A phenylalanine on one of the target's helices sits at the heart of this binding site, surrounded by side chains from a nanobody's framework and all three of its CDR loops. The target is a bacterial polymerase beta nucleotidyltransferase domain-containing protein, and the binder is a 116-residue VHH.

Target sequence: MNERRKKPLKVSIELNNRKKLLNQELKRYIRLLTKHGSPEKLILFGTLAQGELHEWSDIDLVVVEKSDLPFYQRLRKIRELIQPQVGLDIVVYTPEEFDQLQARSPFFREEIITKGKIIYEQSK

Starting binder: QLQLVESGGGLVQAGGSMRLSCAASGTFTVLIMGWHRQAPGKQRELVAKIKKGSTSYDDSVKGRFTISRDNTKNTVYLQMNSLKVEDTAVYYCAAFVTERWRGDYWGQGTQVTVSS

Predicted complex (target, then binder):
């Protein structure tokens, strides 16, 4: 038999439940980050942005926001605010840092700029 | 300071296999690791990259090359099978580190030569 094996029904239900949970968490993060801060841009990247979801998928998020805090303090502040209930890779870049990465990192350009999805952007 | 140490290059006959390794040392969180290659007279091109378990390949190597990462060692591997003469190049390890916004980090490169 050369037929491709169909995905088991249990796996499909679990993936659907995971997608729902991740989307609910993502909506909550957007609400909290925009209510309690002034992000210029939120970019989803990684498996959720690319539709390559699996049972163990996490959220990968770039926040572009002006800040006088050192890099790790920005991360701590945001994680304390949103209290993630799923695995979350989050980074906070200032607009200047974001522009420098876009200019200088092929990996950043492809993974975040090209393959990423802008899920929030502040109006100018 | 991040250092990238490549190993595993050399000479191989067409149709053969070779495994490249790249170990990242330092205190930084490495988000993306991967390989570029540069053949004589050509521009450096992406071969493969990995972020956690998500992989991406250049079309010319899909099905022949496999990138993997040992999360405990911050090391990536490039398994190269069914090698062709056109795979001959200097292979460079590269890494993106979240704490630095001055570009990607690069290794010194390792020569891969595929003879017919």
């Amino acid at each position: 038999m050369n037929e491709r094996r169909k995905k088991p029904l249990k796996v499909s239900i679990e993936l659907n439940n995971r997608k729902k949970l991740l989307n609910q968490e993502l909506k909550r993060y957007i609400r909290l980050l925009t209510k309690h801060g002034s992000p210029e841009k939120l970019i989803l990247f990684g498996t959720l942005a690319q539709g390559e979801l699996h049972e163990w998928s996490d959220i990968d998020l770039v926040v572009v926001e002006k800040s006088d805090l050192p890099f790790y303090q920005r991360l701590r502040k945001i994680r304390e605010l949103i209290q993630p209930q799923v695995g979350l890779d989050i980074v906070v870049y200032t607009p200047e840092e974001f522009d420098q990465l876009q200019a200088r990192s092929p990996f950043f350009r492809e993974e975040i700029i090209t393959k990423g999805k802008i899920i929030y952007e502040q109006s100018k | 300071q991040l250092q990238l140490v490549e190993s595993g290059g050399g000479l191989v006959q067409a149709g053969g296999s070779m495994r490249l390794s790249c170990a990242a040392s330092g205190t930084f969180t490495v988000l993306i690791m991967g390989w570029h290659r540069q053949a004589p007279g050509k521009q450096r091109e992406l071969v493969a990259k990995i972020k956690k378990g998500s992989t991406s390949y250049d079309d010319s190597v899909k099905g022949r090359f496999t990138i993997s990462r040992d999360n405990t060692k911050n090391t990536v591997y490039l398994q190269m099978n069914s090698l062709k003469v056109e795979d001959t190049a200097v292979y460079y390890c590269a890494a993106f580190v979240t704490e630095r916004w001055r570009g990607d980090y690069w290794g010194q490169g390792t020569q891969v030569t595929v003879s017919s």

Every structure and binding outcome here is computed, not measured. Residues are numbered sequentially along each chain, not by an antibody scheme. Each mutant is built on and compared with the best design so far, called the template.

The predicted interaction suffers badly when binder Glu99 changes to Phe. In CDR3, the glutamate rests against target Phe71 and hydrogen bonds to target Tyr72. Phenylalanine cannot make that bond, which may be the problem, but the mutant has no reliable modelled position to inspect.

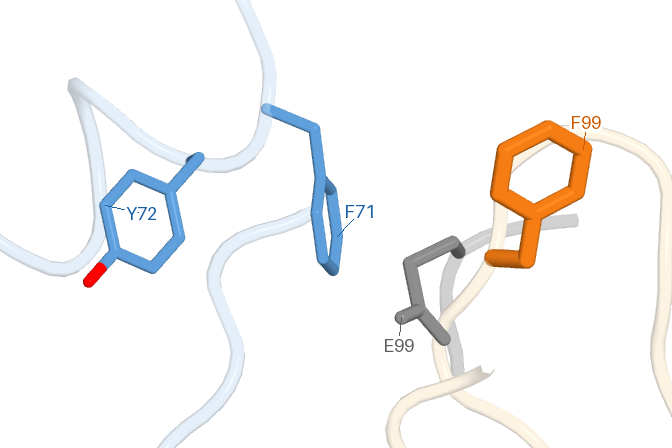
Glu99 to Phe, with the old side chain in gray, the new one in orange, and target Phe71 and Tyr72 in blue. Dashes in these pictures mark polar contacts in a single prediction; the text follows the consensus of the predictions, so the two can differ.

The mutant combining Thr98 to Ile and Asp104 to Ala is modelled as a severely compromised binder. In the template's CDR3, Thr98 touches target Val91 and makes a backbone hydrogen bond to target Tyr93, while Asp104 hydrogen bonds to target Ser105 and the backbone of Phe107, the central phenylalanine. Alanine has no polar side chain to offer, but the complex is uncertain and neither change can be blamed alone.

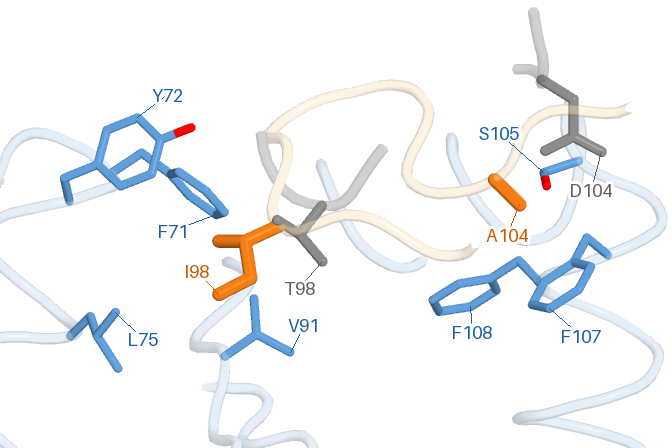
Thr98 to Ile and Asp104 to Ala, with target Phe71, Val91, Ser105 and Phe107.

Introduced into the binder, Thr98 to Pro improves predicted affinity. The backbone bond to target Tyr93 survives, the contact with target Val91 goes, and binder Trp106 now meets target Pro106. Proline may help by holding the loop in a suitable shape. This mutant becomes the template.

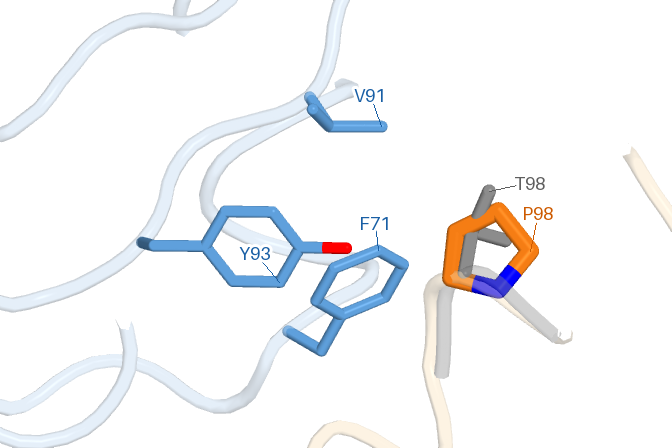
Thr98 to Pro beside target Phe71, Val91 and Tyr93.

Asp104 to Trp is expected to make a far poorer binder than the template. No trustworthy complex emerges. A bulky indole probably cannot replace a small carboxylate that accepts hydrogen bonds from target Ser105 and the Phe107 backbone.

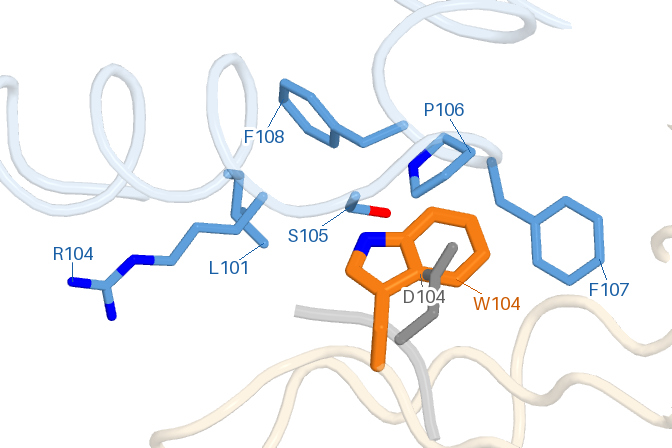
Asp104 to Trp, laid onto the earlier design's pose, with target Ser105, Pro106 and Phe107.

Placed in the template, Gly103 to Ala produces a large loss in computed binding. This CDR3 glycine only grazes target Leu101, Arg104 and Ser105, and alanine makes no lasting contact. The contacts do not explain the loss; the loop may need a backbone shape that glycine adopts most easily.

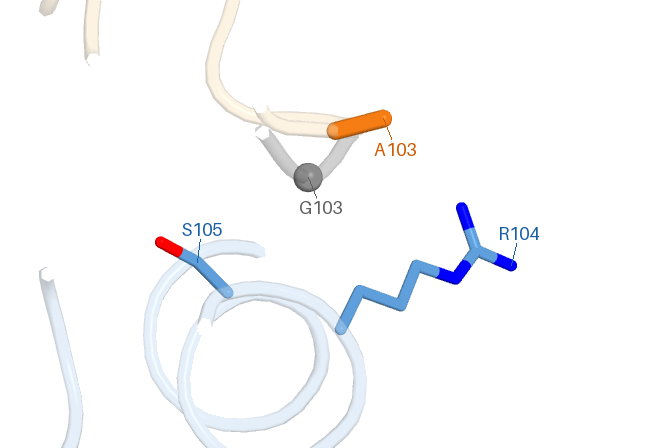
Gly103 to Ala near target Arg104 and Ser105.

Trp101 to Leu is flagged by the prediction as probably tighter than the template. The CDR3 tryptophan spreads across target Tyr93, Glu97, Gln100 and Leu101. Leucine keeps only target Glu97 and Leu101, but adds a backbone hydrogen bond to target Arg104, perhaps because a smaller side chain lets the loop settle against the helix. The change is carried forward.

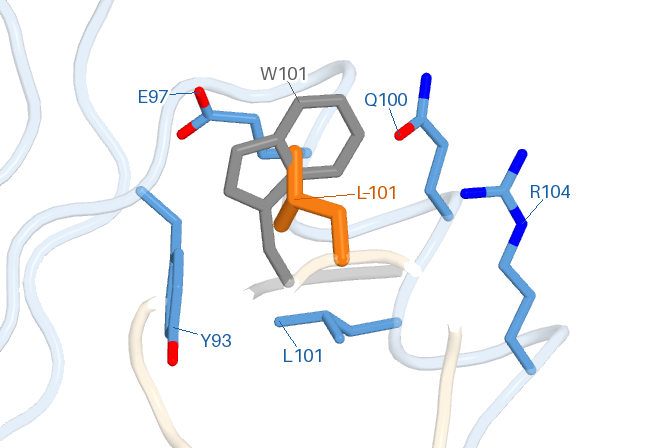
Binder Trp101 to Leu among target Tyr93, Glu97, Gln100, Leu101 and Arg104.

The predicted interaction is essentially unaffected by Lys51 to Asn, in CDR2. Lysine lies against target Phe45 and forms a salt bridge with target Asp60, whereas asparagine hydrogen bonds to target Glu111. Binder Lys52 picks up the bridge to Asp60, which may even out the trade. The template keeps Lys51.

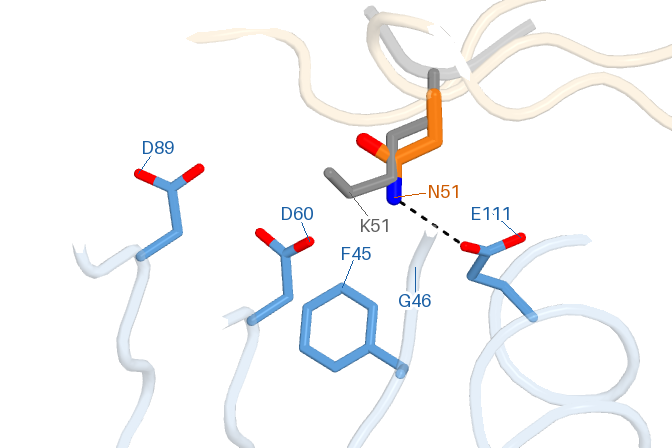
Lys51 to Asn with target Phe45, Asp60, Asp89 and Glu111.

The Asp104 to Ile mutant behaves as a much weaker binder in the prediction. Isoleucine still touches target Phe107, but the hydrogen bonds vanish, and binder Phe96 loses contact with target Leu101 and Ser105. Hydrophobic contact appears to be no substitute for a polar anchor here.

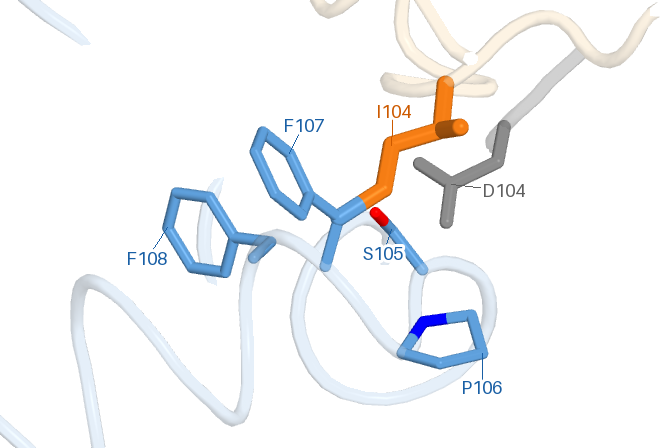
Asp104 to Ile beside target Ser105, Pro106, Phe107 and Phe108.

Ala94 to Arg, at the base of CDR3, sharply compromises predicted affinity. Alanine sits against target Phe107, and arginine reaches target Pro106 as well. Elsewhere, the gains include a salt bridge from binder Lys49 to target Glu110, but binder Ser56 loses its hydrogen bond to target Lys115. A long, charged side chain may simply fit poorly in this nonpolar spot.

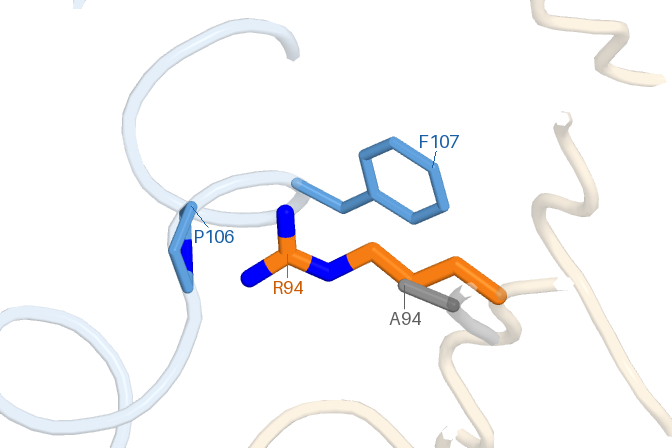
Ala94 to Arg next to target Pro106 and Phe107.

Gly103 to Pro yields what is predicted to be a far poorer binder than the template. Glycine brushes target Arg104 and Ser105, and proline brushes only Arg104. That small difference explains little, so restricted backbone freedom is again a plausible cause.

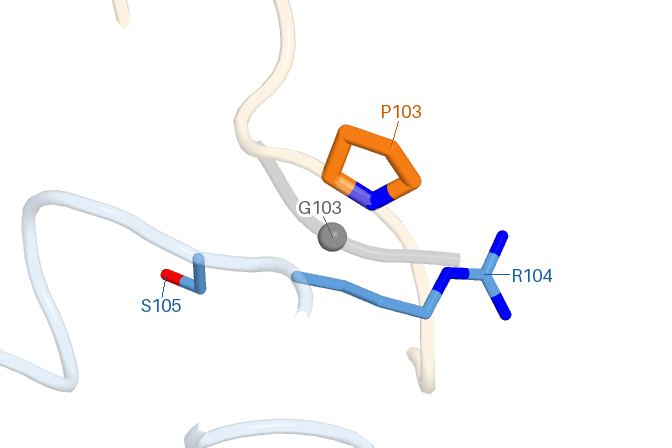
Gly103 to Pro near target Arg104 and Ser105.

Together, Pro98 to Leu and Leu101 to Trp produce a large loss in modelled binding. Binder Leu98 gains contact with target Asp89 and Val91, and tryptophan recovers its broad footprint. However, the backbone bond to target Arg104 disappears, and binder Arg102 now lies near that like charge. This fits the earlier preference for leucine at binder position 101, though either change could contribute.

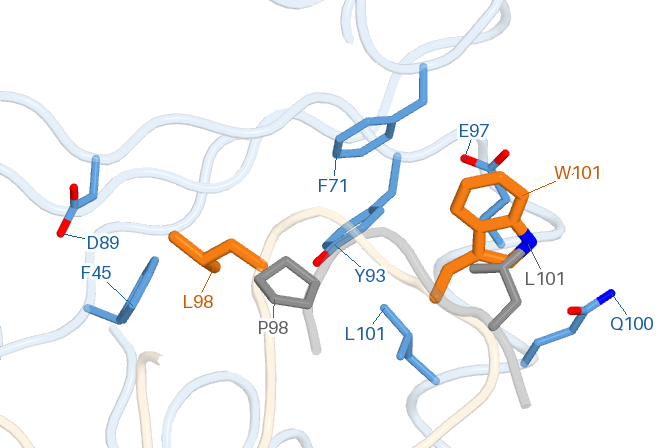
Binder Pro98 to Leu and Leu101 to Trp, with target Asp89, Tyr93, Glu97 and Gln100.

Lys51 to Ile with Pro98 to Val comes out as probably tighter than the template in the prediction. Ile51 keeps the contact with target Phe45 and adds target Glu111, while binder Lys52 takes over the salt bridge to target Asp60. Val98 nestles against target Phe71 and Val91 and retains the backbone bond to Tyr93. Better nonpolar packing is a reasonable explanation, but the credit cannot be divided. Both changes enter the template.

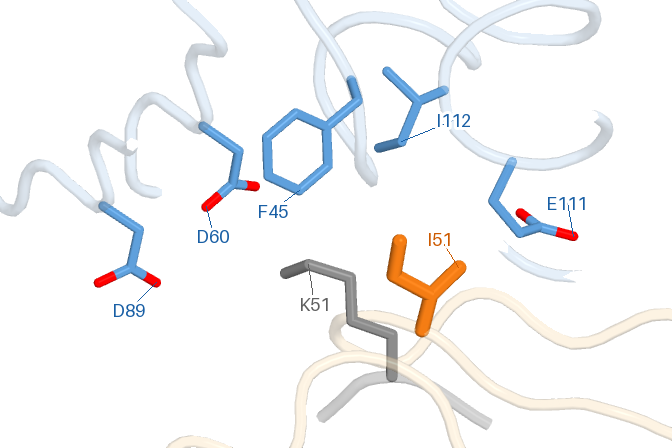
Lys51 to Ile with target Phe45, Asp60, Asp89 and Glu111.

The computed interaction suffers greatly with binder Lys49 to Met and Leu101 to Asn. In CDR2, Lys49 lies along target Phe107 and forms salt bridges with target Glu110 and Glu111. Methionine removes that charge, while asparagine puts a polar group where leucine met target Leu101. Either could be costly, and the mutant cannot be placed reliably on the target.

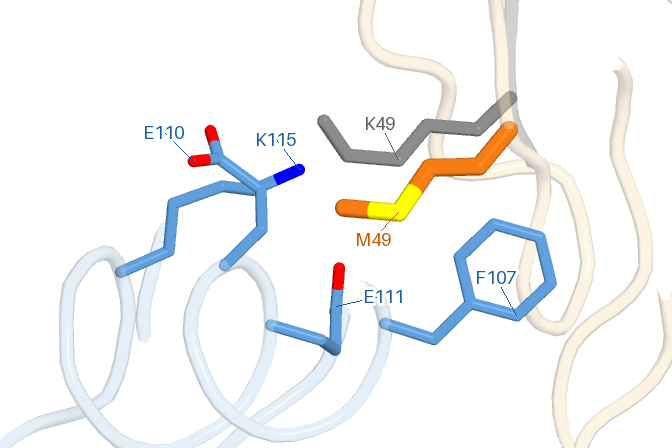
Lys49 to Met among target Phe107, Glu110, Glu111 and Lys115.

The mutant carrying Ala95 to Tyr and Val98 to Tyr is modelled as a heavily compromised binder. CDR3 position 95 hardly reaches target Phe107 with either side chain. Tyr98 exchanges target Phe71 for Phe45, and binder Ile51 loses its own contact with that ring. Crowding is possible, but neither tyrosine is tested alone.

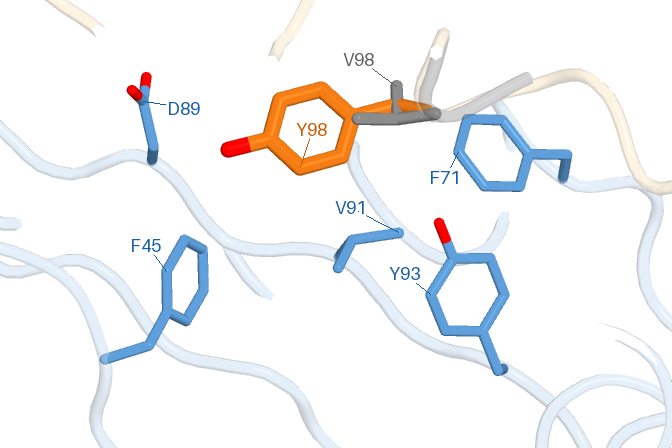
Val98 to Tyr with target Phe45, Phe71, Val91 and Tyr93.

Introduced into the current template, Gly103 to Pro greatly reduces predicted affinity. This time proline presses against target Arg104, but binder Leu101 loses its backbone bond to that residue, consistent with a distorted loop.

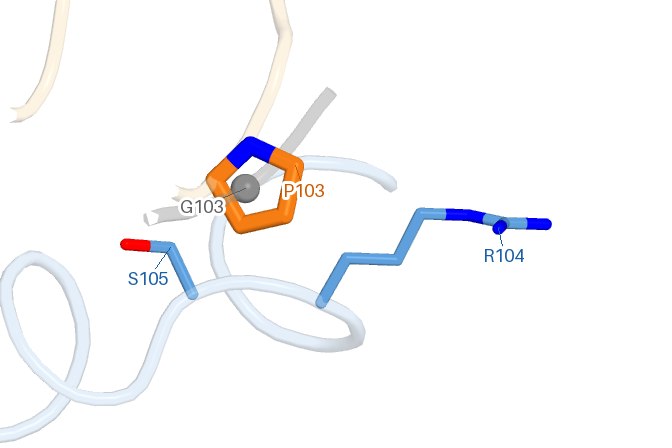
Gly103 to Pro alongside target Arg104 and Ser105.

Gly34 to Asn in CDR1, paired with Ser56 to Asp in CDR2, is expected to give a poorer binder than the template. Binder Asn34 and Trp106 gain contact with target Phe107 as binder Lys49 loses it. Asp56 drops serine's hydrogen bond to target Lys115 and forms no steady salt bridge despite the opposite charges. Either disturbance could account for the decline.

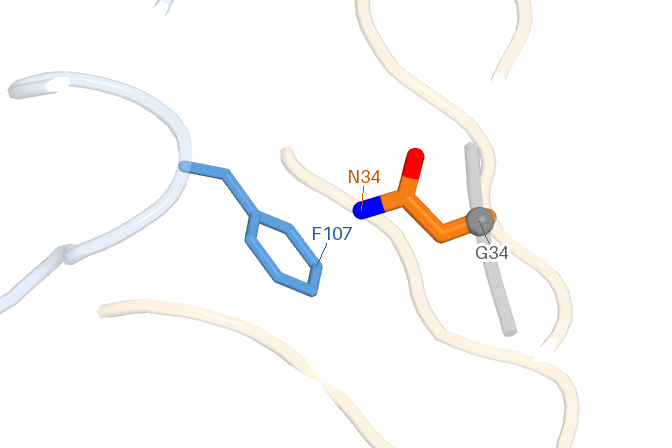
Gly34 to Asn beside target Phe107.

The best design overall carries Lys51 to Ile, Thr98 to Val and Trp101 to Leu. It ranks far above the start in predicted binding, and its interface is modelled with confidence.

Final binder: QLQLVESGGGLVQAGGSMRLSCAASGTFTVLIMGWHRQAPGKQRELVAKIIKGSTSYDDSVKGRFTISRDNTKNTVYLQMNSLKVEDTAVYYCAAFVVERLRGDYWGQGTQVTVSS

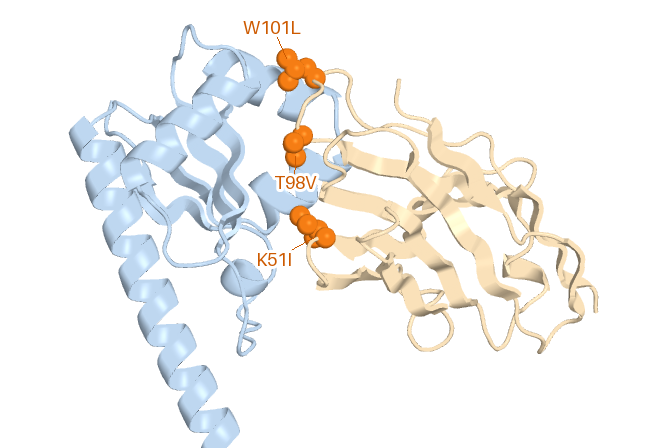
The whole final complex, with the target in pale blue, the binder in pale orange, and the side chains that differ from the start as orange spheres.

The predictions favor a binder that encloses target Phe107 with Ile32, His36, Lys49, Phe96 and a small Ala94, and anchors beside it through the hydrogen bonds of Asp104. Around that core, binder Lys49 pairs with target Glu110 and Glu111, and binder Lys52 with target Asp60 and Asp89. Binder Glu99 and Ser56 supply hydrogen bonds to target Tyr72 and Lys115, respectively.

Modest aliphatic side chains suit binder positions 51, 98 and 101, with the backbone bonds to target Tyr93 and Arg104 intact, and position 103 is best left as glycine. The predictions argue against hydrophobic replacements for Asp104, phenylalanine at 99 and arginine at 94, and, less certainly, against larger side chains at 98. On this target, extra contact does not appear to repay a lost polar anchor or a strained CDR3.